Antibody Fv variants against the Thiohalophilus YcgL domain-containing protein EDC23_2505

The starting design was an antibody Fv that sat against the helices, strands and C-terminal tail of its target, the YcgL domain-containing protein EDC23_2505 from Thiohalophilus. Every structure and outcome here was predicted, with no binding measurements involved.

Target: MNAVSCYVYRSRRKPGTYVYLPVENDWSDVPEHIQQILGETEQFLELALTPERQLALCTGADVIAAIQEQGFYLQMPPGDKSVTSL

Starting design: VH: QVQLVQSGAEVKKPGASVKVSCKASGYTLTGALFHWVRQAPGQGLEWMGYISYKDGETKYHQNFKDRVTMTRDTSISTAYMELSRLRSDDTAVYYCARQLNIYTAVFGKVYWGQGTTVTVSS VL: DIVMSQSPSSLSASVGDRVTITCKSSQSIGKNFFGYDLFAWYQQKPGKSPKLLIYWAKFRQSGVPDRFSGSGSGTDFTLTISSLQPEDFATYYCQQSSDEATFGQGTKLEIK

In silico complex, binder last:
Amino acid sequence: MNAVSCYVYRSRRKPGTYVYLPVENDWSDVPEHIQQILGETEQFLELALTPERQLALCTGADVIAAIQEQGFYLQMPPGDKSVTSL
Amino acid sequence: QVQLVQSGAEVKKPGASVKVSCKASGYTLTGALFHWVRQAPGQGLEWMGYISYKDGETKYHQNFKDRVTMTRDTSISTAYMELSRLRSDDTAVYYCARQLNIYTAVFGKVYWGQGTTVTVSS
Amino acid sequence: DIVMSQSPSSLSASVGDRVTITCKSSQSIGKNFFGYDLFAWYQQKPGKSPKLLIYWAKFRQSGVPDRFSGSGSGTDFTLTISSLQPEDFATYYCQQSSDEATFGQGTKLEIK
Repeated sequence: MNAVSCYVYRSRRKPGTYVYLPVENDWSDVPEHIQQILGETEQFLELALTPERQLALCTGADVIAAIQEQGFYLQMPPGDKSVTSL
Repeated sequence: QVQLVQSGAEVKKPGASVKVSCKASGYTLTGALFHWVRQAPGQGLEWMGYISYKDGETKYHQNFKDRVTMTRDTSISTAYMELSRLRSDDTAVYYCARQLNIYTAVFGKVYWGQGTTVTVSS
Repeated sequence: DIVMSQSPSSLSASVGDRVTITCKSSQSIGKNFFGYDLFAWYQQKPGKSPKLLIYWAKFRQSGVPDRFSGSGSGTDFTLTISSLQPEDFATYYCQQSSDEATFGQGTKLEIK
């Protein structure tokens, strides 16, 4: 499987929150209300991501799947119990 | 393009148990929750509980906690719900639903299985 | 246990009508990390699995027509269909997920 380019942004306003984008500074797939919550962001990291890559809270496969499904991956601080509605 | 495929319809006698399976196709994110919801004929939706796919942690609705067991087998991407000591009023369609957890934030990524009809009759 | 009470239980309306369904919880529901209510609206057609329409009380799920909107907070929530279409004939459920997930009893929408 080929590596997927990822650009990682961190929120100044919400410490511990990161967004992974497949295209540098292209926020078009990120809902506007999420962008407003995050406020100013800064590029923290650029990487070529493989499914096997071990990241601090997830795997490369998790990130790639989220990017394929919704166009970005959002990482919130560990231990957040805020779950999406069922 | 995740799909949830549930096991087939079951006919049970009162006092028996039923175990319904829910297999996810494709990759299952480690933060996923599998919920179980039932619907008796002509009635509303009734939440039964969930299981965390990663660690197997469960939460059951008070009405079911003494009779329900939820498990999962991550090697085959499958969640299970077992209901024991069945009564006729347990006759319902049982749904599994997969909720993506905190790492993808909600954007309409609740996937529902097709439902499993369980009929409990003498 | 948080009880979710929907009103009305059933409703008949014509194509093009504005429809409002309400849901009240017995106590304040929780909020997520972003400060939004852990509250959703589902649509269910006969013989089908439920379909998520609105999440976090006010945000449309992808693919849901913009005639559907949600509002409210705390204990009082509203689903609005601004111009009813024939395909909107269904039963609608509210749902909270603060501690447990619980559904309202449902609102059956029939088209005249």

Numbering is sequential along each chain. Binder residues carry VH or VL, and unprefixed residues belong to the target.

VH Y27 and VH L29 lay along the helix bearing D62 and A65. From CDR-H3, VH Y103 reached L57, VH F107 met P31 and I34, and VH Y111 hydrogen-bonded to E69. In CDR-L1, VL F33 and VL F34 gathered around M76, with VL Y36 against I37. The target's terminal L86 lodged between the chains, touching VH H35, VL Y42 and VL Q95.

1. The mutation was Y to T at VH position 111, where the tyrosine leaned on E69 and hydrogen-bonded to it. The variant scored level with the starting design, which remained the incumbent. Threonine made no lasting contact, while VH Y103 gained a backbone hydrogen bond with M76. The link to E69 was apparently dispensable or compensated.

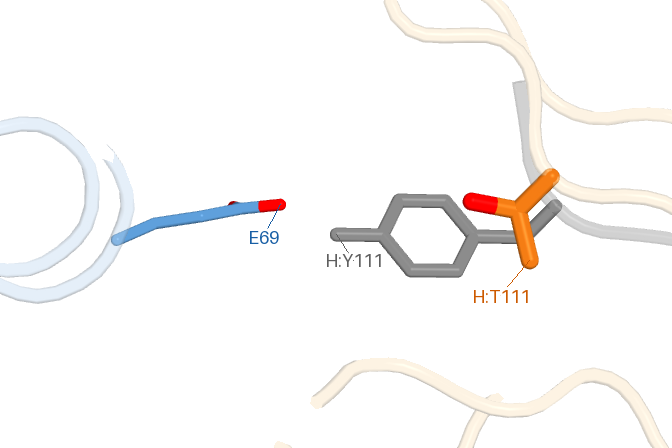
Y to T at VH position 111 beside E69, with the old side chain gray, the new one orange and target residues blue. Throughout, dashed lines are the polar contacts of just the one model drawn; a bond that most other predictions lack is treated as absent in the text.

2. This variant paired V to I at VH position 106 with S to T at VL position 97. The valine had no regular partner, and the serine grazed S85 and L86. In silico, the pair made no real difference. Isoleucine reached E69 and Q70, and threonine contacted L86 and bonded to its backbone. VL Q95 lost its own bond there, suggesting an exchange with little net gain.

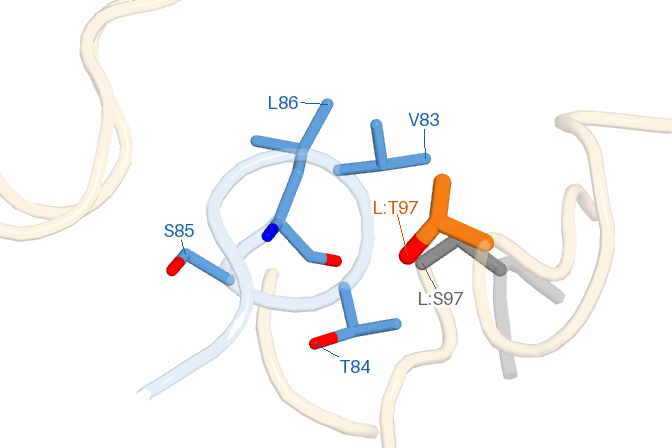
S to T at VL position 97, near V83, T84, S85 and L86.

3. Y to N at VH position 103 came with F to P at VL position 33 and F to R at VL position 39. The tyrosine touched L57, VL F33 covered K14, M76, P77 and D80, and VL F39 had no persistent contact. The score was essentially unchanged. Asparagine gave up L57 but made a main-chain bond with M76, proline kept only M76, and arginine found no partner. The contacts did not explain why these losses cost so little.

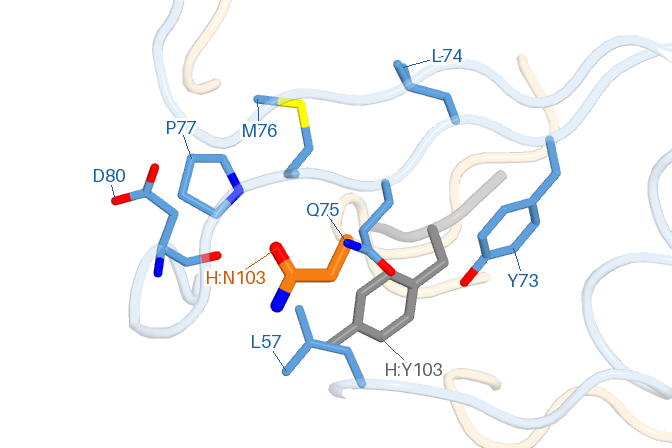
Y to N at VH position 103, with L57, Y73 and M76.

4. T to R at VH position 30 replaced a threonine that just brushed D62. The variant underperformed the incumbent in silico. It could not be placed reliably on the target, so the cause was unclear, but a nearby carboxylate was evidently not enough to make arginine useful.

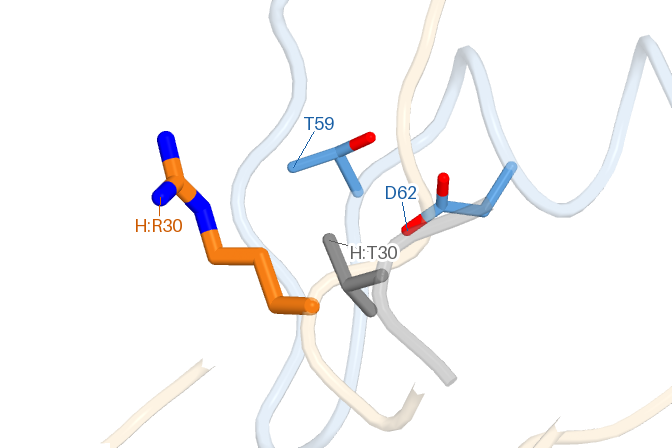
T to R at VH position 30, with T59 and D62.

5. K to Y at VH position 109 altered a lysine in marginal contact with E69. This was computed to be unfavorable. The modelled complex was too uncertain to interpret, so the loss of a positive charge near the glutamate was only a possible cause.

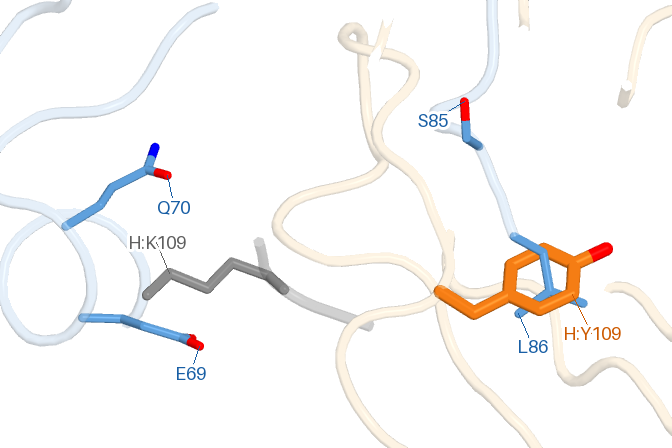
K to Y at VH position 109, laid onto the earlier design's pose, with E69, Q70, S85 and L86.

6. F to Y at VL position 33 added a hydroxyl to the ring lying across K14, M76, P77 and D80. The variant outperformed the starting design in silico and became the incumbent. Tyrosine stayed against K14 and P77, hydrogen-bonded to the P15 backbone, and bonded to D80 through its own backbone. Elsewhere VH K109 formed a salt bridge with E69, although VL Q95 largely released L86. The hydroxyl probably helped by finding a polar partner while the ring kept much of its packing.

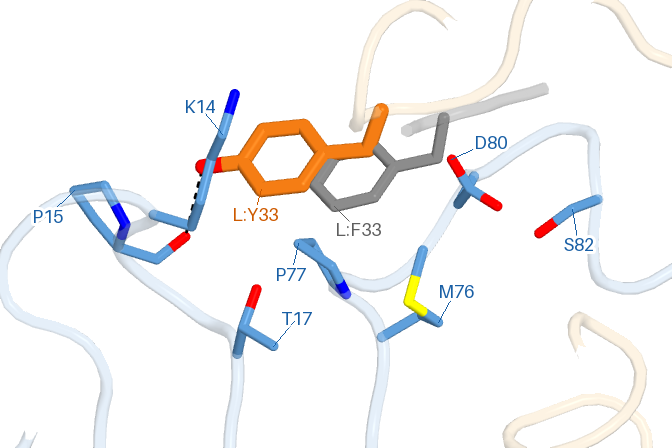
F to Y at VL position 33, among K14, P15, M76, P77 and D80.

7. F to L at VL position 34 shrank a side chain that now touched K14, T17, I34, I37, L74 and M76. By the score, this was a tie, and it was not kept. Leucine retained K14, I37 and M76, and VL Y36 gained a bond to the H33 backbone. A smaller hydrophobe seemed sufficient for this patch.

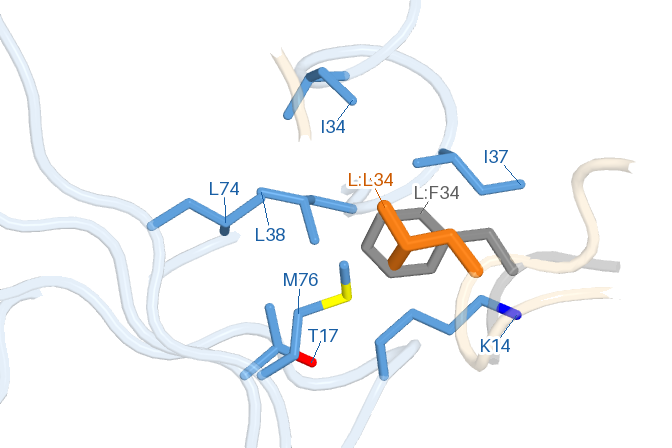
F to L at VL position 34, facing K14, I34, I37, L74 and M76.

8. In VL, L to V at position 38 was combined with F to Y at position 59. The leucine rested on K81 and S82, the phenylalanine on H33. The variant was inferior by the score. Tyrosine still met H33, but valine reached only S82, and VL F34 lost I34. The shorter valine looked the likelier culprit, though the pair could not establish that.

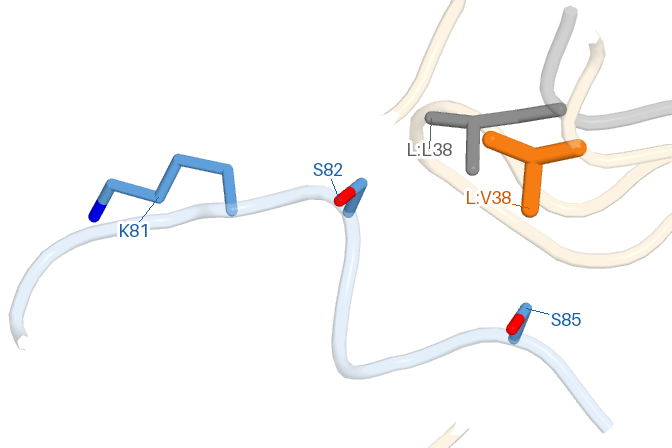
L to V at VL position 38, near K81, S82 and S85.

9. The mutations were N to I at VH position 101, Y to K at VH position 111 and Q to F at VL position 95. The asparagine hydrogen-bonded to Y73, the tyrosine to E69, and the glutamine skimmed L86. Together they were computed to be unfavorable. Phenylalanine settled against L86, but neither new VH residue held the target, and VH T104 left Y73. The lost polar contacts may have outweighed the added packing.

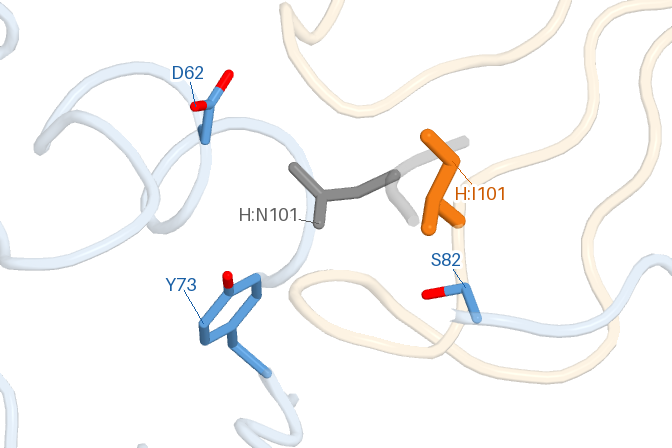
N to I at VH position 101, with D62, Y73 and S82.

10. This variant carried Y to F at VH position 103, Y to H at VH position 111 and N to Y at VL position 32. The old residues respectively touched L57, bonded to E69, and grazed D80 and S82. It underperformed by a wide margin in silico. No dependable arrangement of the complex emerged, and no single mutation could be blamed.

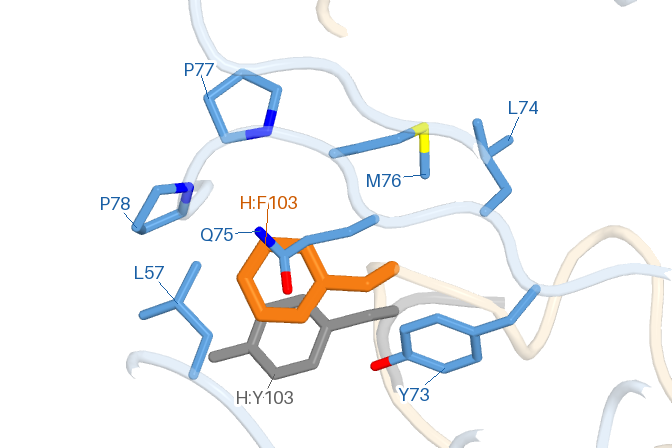
Y to F at VH position 103, with L57 and the stretch from Y73 to P78.

11. Y to N at VL position 55 changed a framework residue at the edge of H33. The score marked it as inferior. Asparagine did not engage the target, VH Y103 lost L57, and VH F107 lost F72 and L74. These indirect losses suggested that the tyrosine helped to position CDR-H3.

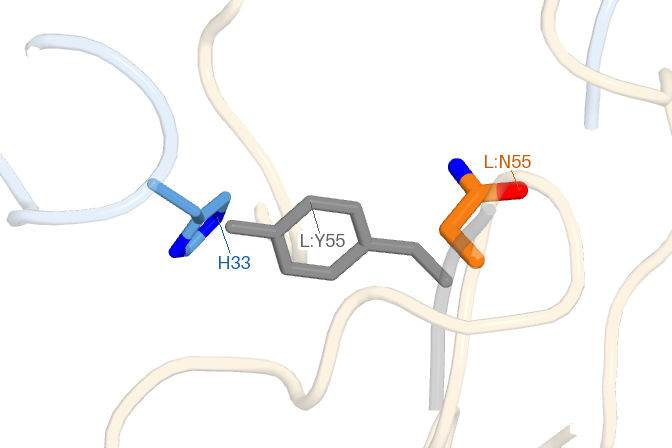
Y to N at VL position 55, beside H33.

12. L to Y at VH position 29 joined Y to V at VL position 33 and Q to Y at VL position 95. The leucine touched D62, VL Y33 engaged K14, P15, P77 and D80, and the glutamine scarcely met L86. The combination was computed to be neutral. VH Y29 spread along the helix, bonding to E69 and the A66 backbone, and VL Y95 bonded to the L86 backbone. Valine, however, lost K14 and P15, and the VH K109 salt bridge disappeared. Gains and losses plausibly cancelled.

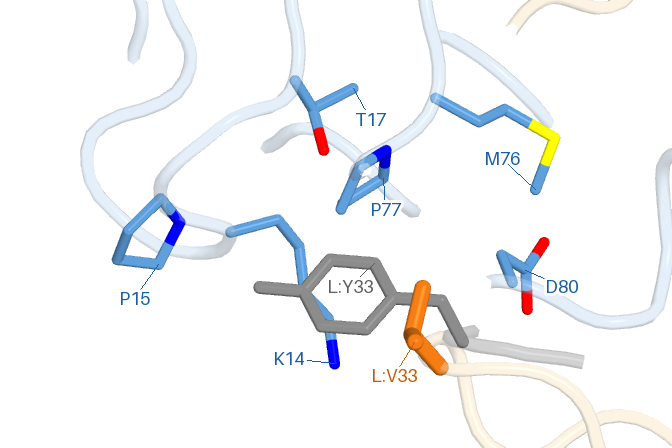
Y to V at VL position 33, among K14, P15, P77 and D80.

13. Y to R at VH position 50 and Y to L at VL position 55 replaced one ring lying on T84 and another lightly touching H33. In silico, the variant underperformed. Arginine had no stable partner, leucine met S85, and VH F107 traded F72 and L74 for H33. The salt bridge to E69 also went. The disturbance of VH F107 echoed variant 11, though either mutation could have contributed.

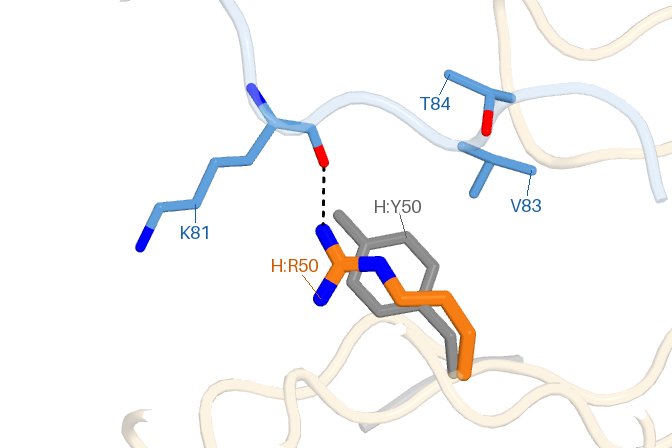
Y to R at VH position 50, near K81, V83 and T84.

14. L to V at VL position 38 was tested alone, shortening the side chain that lay against K81 and S82. It proved inferior by the score. Valine touched V83 instead, VH L33 lost T84, and VL F34 again lost I34. Leucine's reach probably helped seat the tail, and its removal could account for variant 8.

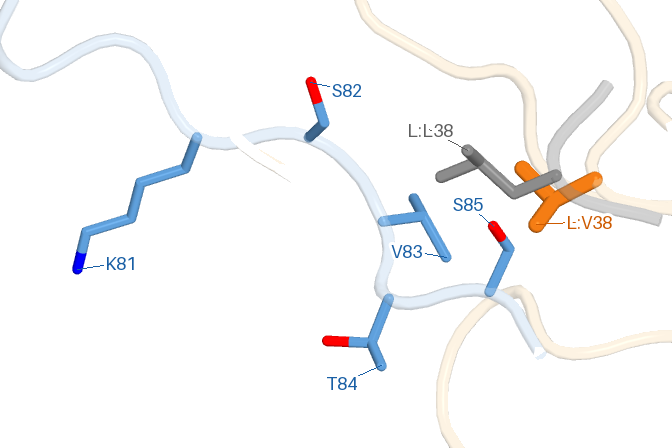
L to V at VL position 38, alongside K81 through S85.

15. VL received F to L at position 34, Y to F at position 36 and F to Y at position 59. VL F34 covered the patch around I37 and M76, VL Y36 touched I37, and VL F59 touched H33. Superior by the score, this variant became the incumbent. Leucine held K14, I37 and M76, VL F36 added H33 to I37, and VL Y59 stayed on H33, now joined by VL Y55. Since the leucine alone had been neutral, fuller aromatic packing around the histidine was a plausible cause, but the credit belonged to the set.

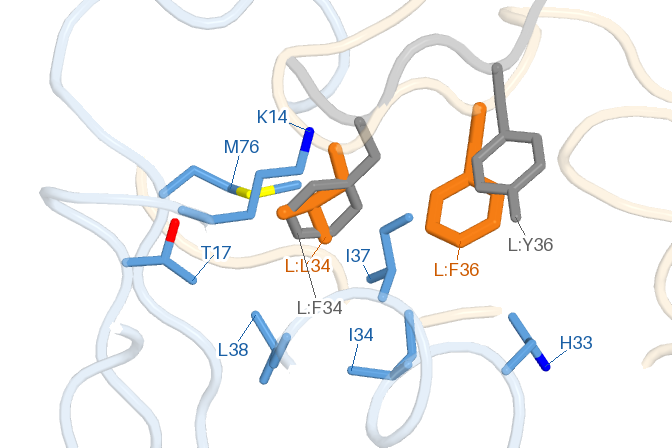
F to L at VL position 34 and Y to F at VL position 36, with K14, H33, I37 and M76.

16. In VH, Q to R at position 99 came with V to G at position 106. By now the glutamine rested on S85 and the valine on Q70. The pair was computed to be favorable and was carried forward. Arginine lay against L86 and bonded to its backbone, while glycine only brushed S82 and S85. The Fv shifted, bringing VH L100 onto A66 and letting VH N101 bond to D62 and Y73, as VH T30 lost its bonds to D62. Arginine may have suited the negatively charged chain end, and glycine may have let the loop resettle, but neither was tested alone.

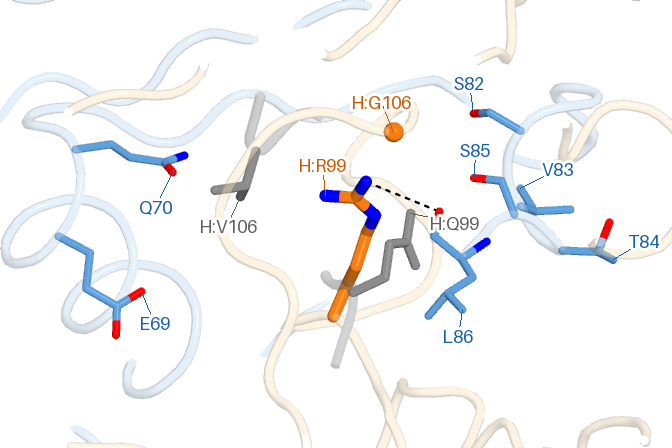
Q to R at VH position 99 and V to G at VH position 106, with Q70, S82, S85 and L86.

17. L to F at VL position 34 restored the original ring where leucine touched K14, I37 and M76. The variant matched the incumbent in silico, and leucine stayed. Phenylalanine added T17, L38 and L74, but VL Y33 lost packing against P15 and D80, and VL Y55 against H33. The larger residue seemed to gain at the expense of other VL contacts.

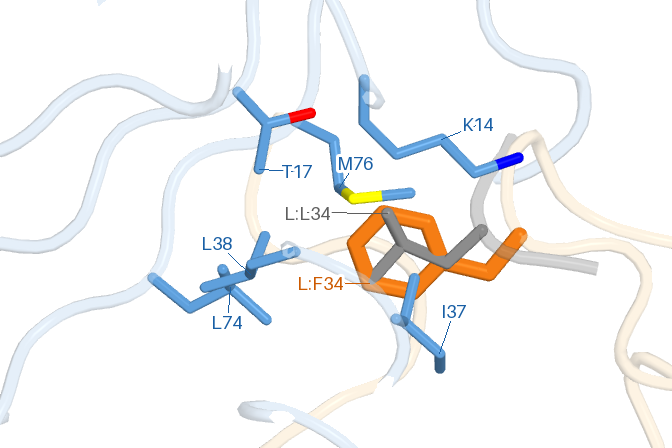
L to F at VL position 34, facing K14, T17, I37, L38, L74 and M76.

18. G to A at VH position 106 accompanied A to I at VL position 101. The glycine skirted S82 and S85, and VL A101 touched L86. The score hardly moved, and the incumbent stood. The new alanine met S82, isoleucine kept L86, and VL Y42 and VL Q95 bonded to the L86 backbone. Meanwhile VH Y27 lost A61, VH N101 its bond to Y73, and VH F107 its contact with Q70, perhaps offsetting the gains at the tail.

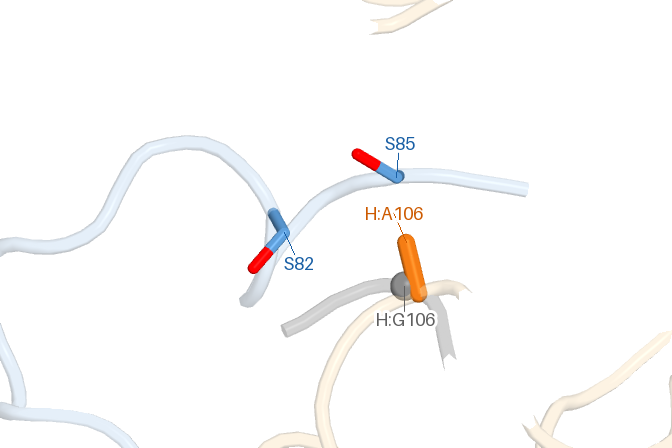
G to A at VH position 106, beside S82 and S85.

The best design was variant 16, far superior to the start by the score and with a confidently predicted interface. In VL it carried F to Y at position 33, F to L at 34, Y to F at 36 and F to Y at 59. In VH it carried Q to R at position 99 and V to G at 106.

Final design: VH: QVQLVQSGAEVKKPGASVKVSCKASGYTLTGALFHWVRQAPGQGLEWMGYISYKDGETKYHQNFKDRVTMTRDTSISTAYMELSRLRSDDTAVYYCARRLNIYTAGFGKVYWGQGTTVTVSS VL: DIVMSQSPSSLSASVGDRVTITCKSSQSIGKNYLGFDLFAWYQQKPGKSPKLLIYWAKYRQSGVPDRFSGSGSGTDFTLTISSLQPEDFATYYCQQSSDEATFGQGTKLEIK

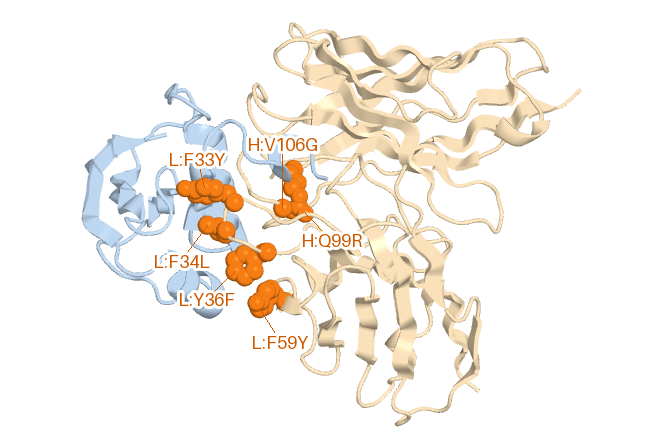
The final complex, with the target pale blue, the binder pale orange and side chains that differ from the start as orange spheres.

The predictions favored a binder that combined hydrophobic packing with hydrogen bonds to the target's backbone. Tyrosine at VL 33, bonded to P15, was the only gain traced to a single mutation. Either leucine or phenylalanine served at VL 34 against I37 and M76, while aromatics at VL 36, 55, 56 and 59 surrounded H33. Along the tail, the predictions favored leucine at VL 38 against K81 and S82, and arginine at VH 99 against L86, paired with glycine at VH 106. CDR-H3 also supplied a polar VH N101 for D62 and Y73, and rings at VH 103 and 107 for L57 and the P31 and I34 patch.

The predictions argued against valine at VL 38, loss of the ring at VL 55, arginine at VH 30 and tyrosine at VH 109. Replacements at VH 50, VH 101 and VL 32 were suspect too, though seen only in combinations. Residues with little target contact were not necessarily free to change, and added contacts often brought no predicted benefit when others were lost elsewhere.